Client: The target is interleukin-36 alpha, an inflammatory cytokine: MEKALKIDTPQQGSIQDINHRVWVLQDQTLIAVPRKDRMSPVTIALISCRHVETLEKDRGNPIYLGLNGLNLCLMCAKVGDQPTLQLKEKDIMDLYNQPEPVKSFLFYHSQSGRNSTFESVAFPGWFIAVSSEGGCPLILTQELGKANTTDFGLTMLF

The starting design is an 89-residue minibinder: SKKVRDLIKLIKDVVDFLRENSDDFFDKDNREDFIKLLEKARRILKGAKSPEDLLKAMKMVIKGIKIARIFYGRRANPFRDSFAKIIAQ

Here is the predicted structure of the unmutated complex.
Amino acid sequence: MEKALKIDTPQQGSIQDINHRVWVLQDQTLIAVPRKDRMSPVTIALISCRHVETLEKDRGNPIYLGLNGLNLCLMCAKVGDQPTLQLKEKDIMDLYNQPEPVKSFLFYHSQSGRNSTFESVAFPGWFIAVSSEGGCPLILTQELGKANTTDFGLTMLF
Amino acid sequence: SKKVRDLIKLIKDVVDFLRENSDDFFDKDNREDFIKLLEKARRILKGAKSPEDLLKAMKMVIKGIKIARIFYGRRANPFRDSFAKIIAQ
């Protein structure tokens, strides 16, 4: 009963890109692939950051993103001088319960119509995208609207 | 009871918010599905005869508030705070 009444819990959602590819975790890499019968697409976990006073208010709603049931969260960090999208072993609720926003794990979520975008809070101007190269991995990119798709369909699971 | 009346008022406030804020950040069809969920919770609360009915309605309100926070962020935080206070009564 008490677990069922917790309001501070992640929301589950399904996600796909504009080419109807779903997100799959393969060999510790998040990739976007066409939906097929024998695949296990990830369900994402979302929770809104509650400490937004120091964050930009016109860039979307800051949220934490995880892979539901896998104890993995999406994170932005530099490799060299290049911002990258990474998966880190992390309980999303440990991030949510921090007294300050954990910017490397935060994304500004914006939705226009049916399309969602996810912009890195730690690296403004860098968005989650499906790369057109190398088997369609999920990456961070500054290059909008060209070879990389930054628009996703997000459907909340009830 | 006071808890039930407070929940019914909270549901109305969330529904009014969703209807008044039909702007850029929330798909119309998804918004209407959430409103239907919340209206169902309100009906359950008005007819509640058991703790099971109350629990069912409260779970539905939780789902609605969580989704509102994903799409509207800080603007929906007061609903989470109100729900937490009502439950603590």

Where is the site?

Consultant: It spans target strands carrying Gln11, Leu46, His109 and Met156, and loops carrying Ile7, Asp8 and Phe158. Structures and the effects of sequence changes are all computed predictions, not measurements.

Client: Does the binder's Ile70Thr variant bind more tightly than the start?

Consultant: No, it is predicted to bind far less tightly. Ile70 nestles against target Leu46, Ile47 and Met156, while the threonine design has no reliable placement. A small polar side chain probably suits this greasy patch poorly.

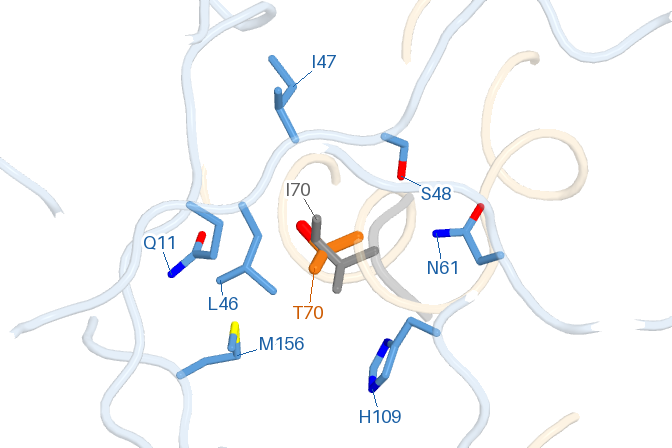
Ile70Thr near target Leu46, Ile47 and Met156, with the old side chain gray, the new one orange and target residues blue. The close-ups each come from a single predicted structure, whose polar contacts are dashed; some don't hold up in repeat predictions, and the text doesn't count them.

Client: With Lys66Val and Arg74Asn, would the binder hold more firmly?

Consultant: Less firmly, by prediction. Val66 still touches target Gln11 but loses lysine's hydrogen bonds to Thr9 and the Pro10 backbone. Arg74 lies against target Val52 and Lys57, whereas Asn74 only grazes Val52. Either change could be responsible.

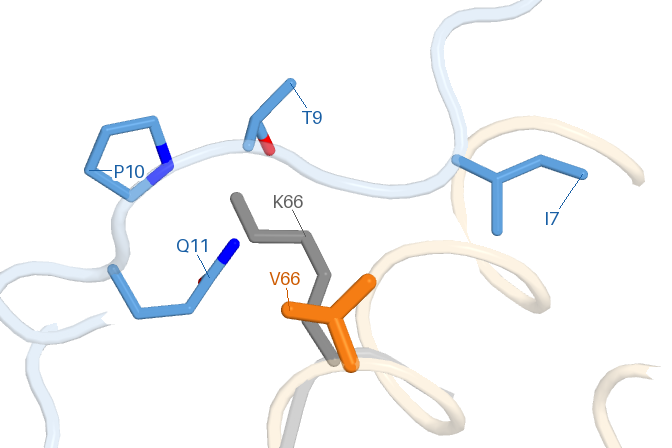
Lys66Val beside target Thr9, Pro10 and Gln11.

Client: Do Asp27Pro and Phe71Leu help or hurt?

Consultant: Together they hurt predicted binding. Proline gives up Asp27's salt bridge to target Arg114. Phe71 reaches target His109, Gln111 and Met156, but leucine reaches only Met156. The two costs cannot be separated.

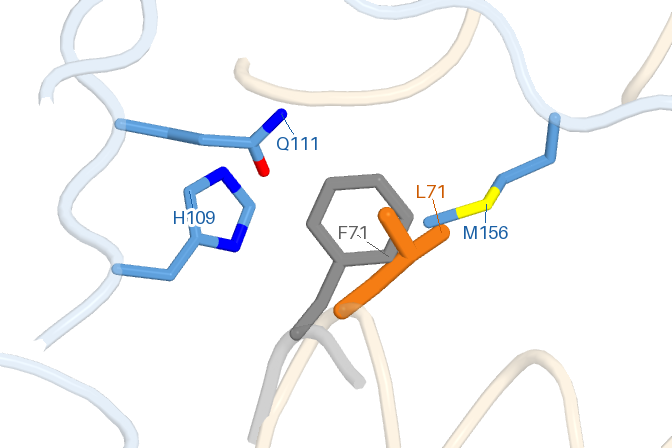
Phe71Leu beside target His109, Gln111 and Met156.

Client: Consider Gly73Leu with Arg80Lys. Do they raise, lower or preserve binding?

Consultant: They lower it sharply in the prediction, leaving no trustworthy arrangement. Gly73 skims target Ser48 and Asn61, while Arg80 rests on target Ile7 and pairs with Asp8. Leucine may strain the binder's loop, or lysine may miss arginine's geometry despite keeping its charge.

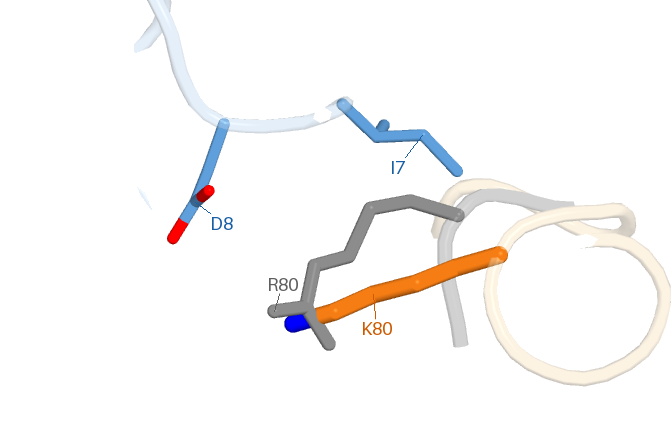
Arg80Lys beside target Ile7 and Asp8.

Client: Is complex formation favored or disfavored by Phe71Trp?

Consultant: Neither; it is predicted to be about the same. Tryptophan keeps the contacts with target His109, Gln111 and Met156 and adds Leu154, while binder Arg74 leaves target Lys57. There seems to be room for a larger ring, but no reward.

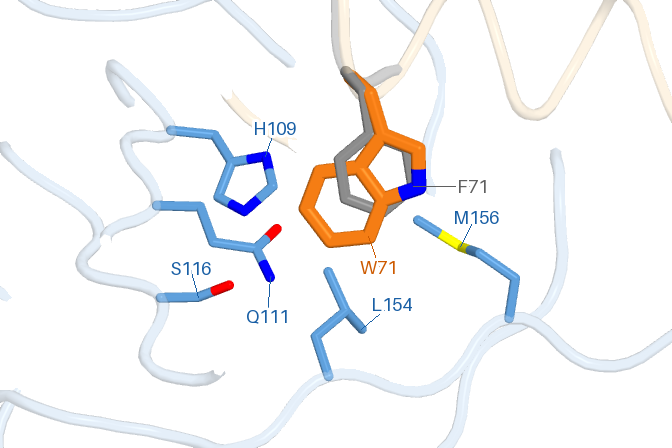
Phe71Trp among target His109, Gln111, Leu154 and Met156.

Client: Does the Ile70Phe design bind more tightly?

Consultant: No, less tightly, as modelled. The ring keeps target Leu46 and Met156 but loses Ile47, and binder Phe71 comes away from target His109 and Gln111. Shape apparently matters here as well as greasiness.

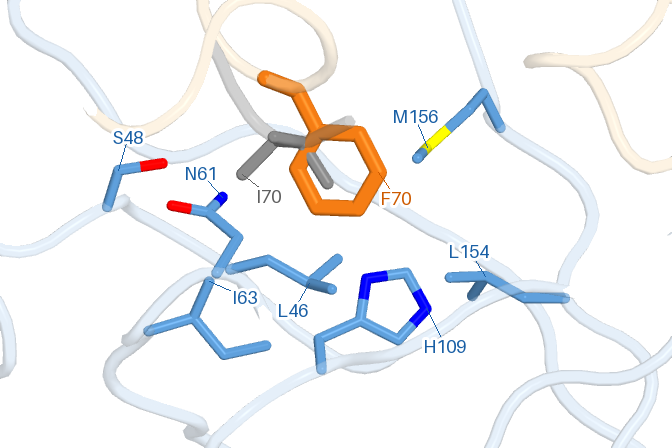
Ile70Phe near target Leu46, Asn61 and Met156.

Client: Would Phe71Arg give a firmer hold?

Consultant: No, a far weaker one is expected. Phenylalanine sits against target His109, Gln111 and Met156, and with arginine no dependable complex emerges. Partly burying a charge there is probably costly.

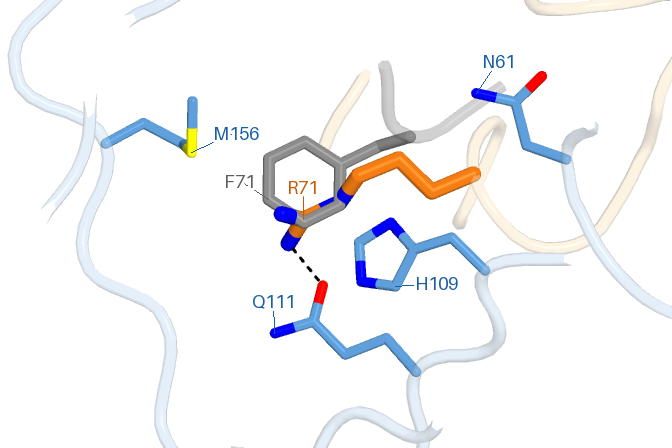
Phe71Arg near target His109, Gln111 and Met156.

Client: Does Phe34Val hurt or help?

Consultant: It greatly helps predicted binding, and this design replaces the start as the parent sequence. Phe34 touches target Met156 and Phe158; valine touches only Phe158. Binder Asn30 now settles against target Met156 and hydrogen-bonds to the backbones of Leu154 and Met156. Removing the bulky ring plausibly makes room for this, outweighing a few contacts lost elsewhere.

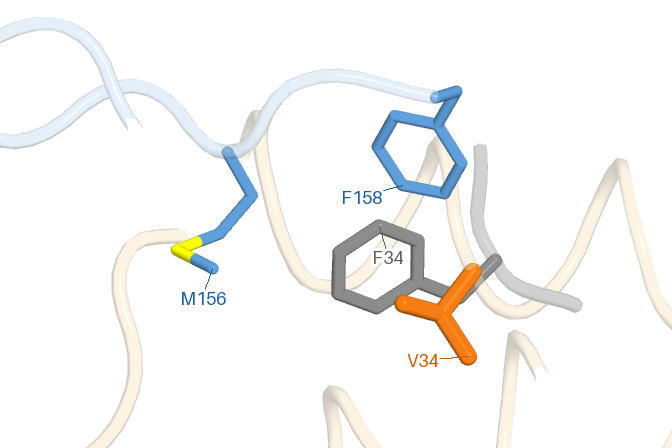
Phe34Val beside target Met156 and Phe158.

Client: Do Ile67Met and Tyr72Gln raise, lower or preserve binding?

Consultant: They lower predicted binding far below the parent's, and the binder's placement becomes uncertain. Ile67 fits against target Gln11, Met156 and Phe158, while Tyr72 has no lasting target contact. Methionine may spoil that fit, or losing tyrosine may unsettle the binder itself.

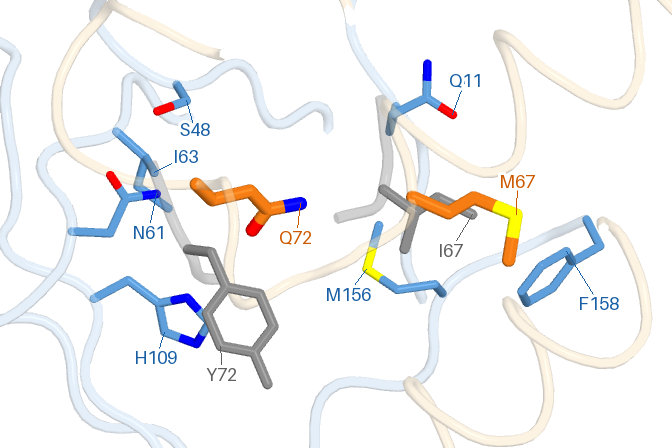
Ile67Met and Tyr72Gln, overlaid on the parent's pose, near target Gln11, Met156 and Phe158.

Client: Do Val34Met and Gln89Lys favor or disfavor the complex?

Consultant: Neither, as computed. Methionine touches target Phe158 as valine does, and binder position 89 makes no consistent contact either way. A flexible chain may avoid the crowding suspected with the rigid Phe34 ring. The parent keeps valine.

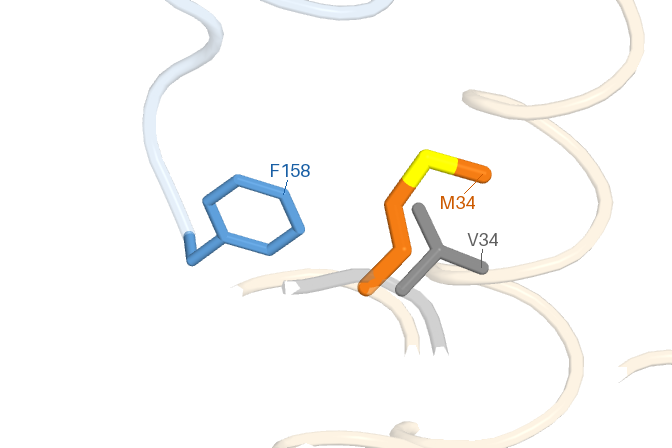
Val34Met beside target Phe158.

Client: Does the Leu55Met design bind more tightly than the parent sequence?

Consultant: No, about as tightly, by prediction. Both side chains lean on target Leu5, and methionine's added contact with target Met1 brings no evident benefit.

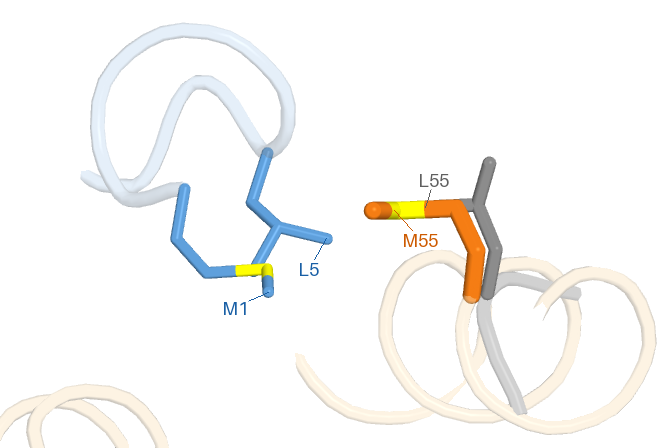
Leu55Met beside target Met1 and Leu5.

Client: With Lys66Leu and Arg69Lys, would the binder hold more firmly?

Consultant: Yes, a firmer hold is predicted, and both changes join the parent sequence. Leu66 gives up hydrogen bonds to target Thr9 and the Lys6 backbone, but lies against Asp8 as well as Gln11. Lys69 loses arginine's salt bridge to target Asp8 while keeping its backbone hydrogen bonds to Ser48 and Asn61. Binder Arg80 also sits clear of target Arg50, possibly easing repulsion. Neither change can be credited alone.

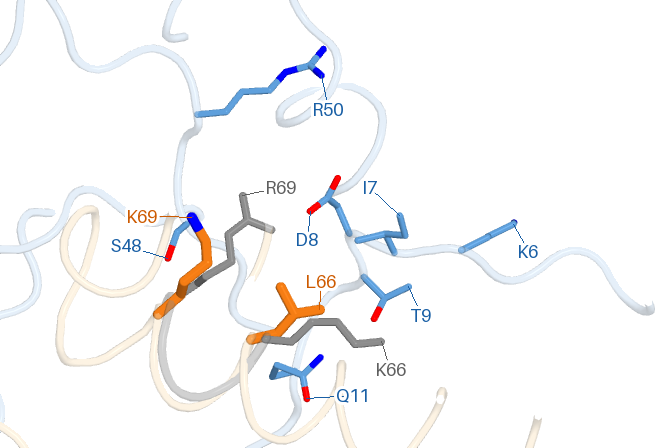
Lys66Leu and Arg69Lys near target Asp8, Thr9, Gln11 and Ser48.

Client: Do Phe26Asp and Leu66Lys help or hurt?

Consultant: They badly hurt modelled binding, with no convincing placement. Phe26 only brushes target Gln111, and Leu66 meets target Asp8 and Gln11. Earlier parents tolerate Lys66, which casts suspicion on Asp26, but the contacts don't explain so large a loss.

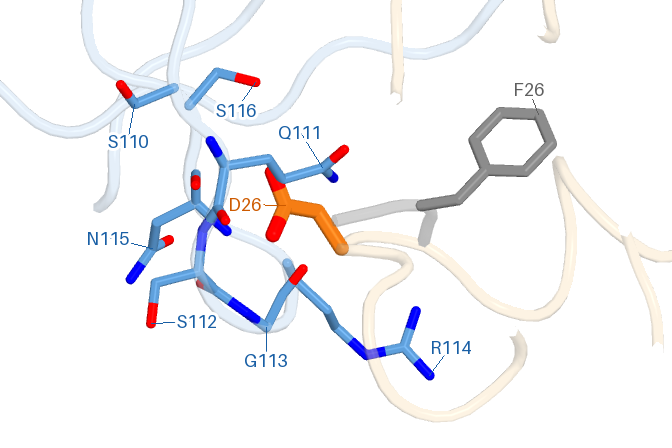
Phe26Asp, overlaid on the parent's pose, near target Gln111, Gly113 and Arg114.

Client: Consider Phe83Tyr. What happens to binding?

Consultant: It is roughly preserved in the prediction. The ring keeps target Ile7 but loses Leu5, and binder Arg80 slips off target Ile7. The added hydroxyl seems tolerated, though the change is not carried forward.

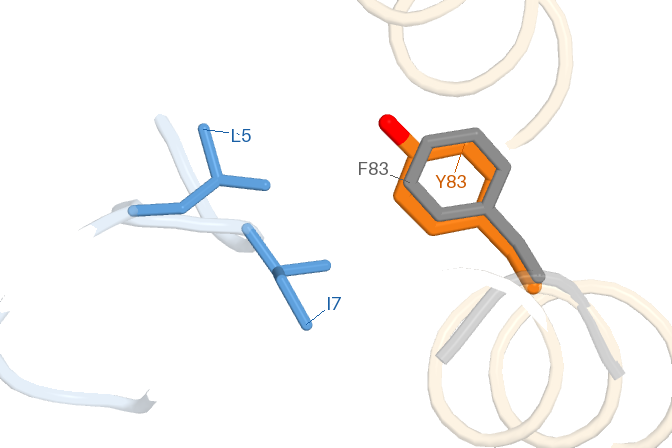
Phe83Tyr beside target Leu5 and Ile7.

Client: Is complex formation favored by Asp33Val with Arg80Ile?

Consultant: It is predicted to be disfavored. Val33 touches target Phe158 as aspartate does, but Ile80 loses both target Ile7 and the Asp8 salt bridge. That loss is a plausible cause, though the changes come together and binder Lys63 and Lys69 also shed hydrogen bonds.

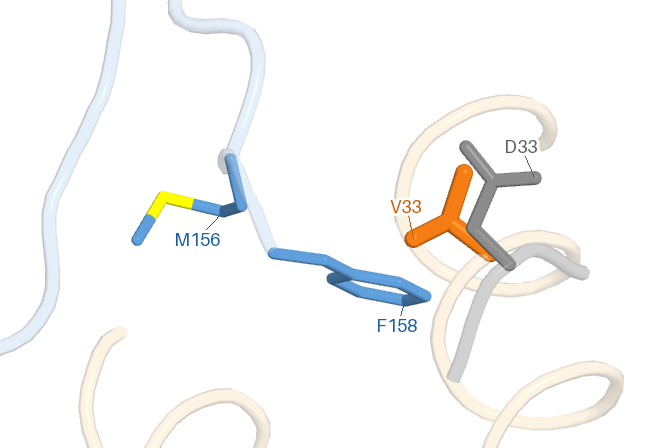
Asp33Val near target Met156 and Phe158.

Client: Which design is best overall?

Consultant: The one carrying Phe34Val, Lys66Leu and Arg69Lys, with a confidently modelled interface and far better predicted binding than the start: SKKVRDLIKLIKDVVDFLRENSDDFFDKDNREDVIKLLEKARRILKGAKSPEDLLKAMKMVIKGILIAKIFYGRRANPFRDSFAKIIAQ

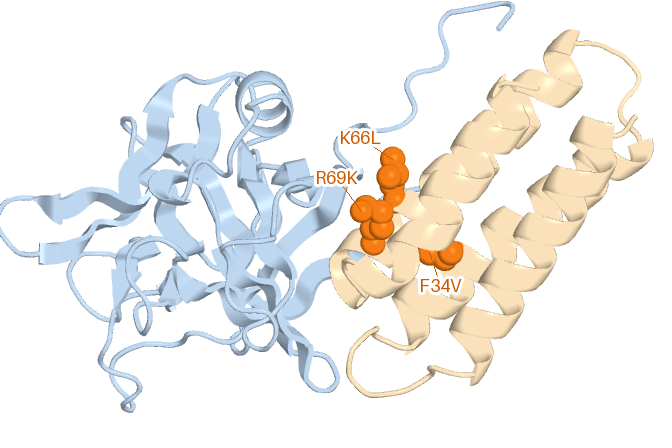
The final complex, target pale blue and binder pale orange, with Phe34Val, Lys66Leu and Arg69Lys as orange spheres.

Client: What does this target want from a binder?

Consultant: The predictions favor a hydrophobic face on the binder's third helix: Ile67 against target Met156 and Phe158, Ile70 against target Leu46 and Ile47, and phenylalanine or tryptophan at 71 against target His109 and Gln111. They prefer valine or methionine to phenylalanine at binder position 34, with Asn30 reaching the target backbone. They also favor the binder's Leu66 and Lys69 together, and keeping Arg80 opposite target Asp8.

On the binder, they argue against threonine or phenylalanine at 70 and arginine at 71. Replacing Phe26, Asp27, Ile67, Gly73 or Arg74 also looks risky, though that evidence comes only from paired changes.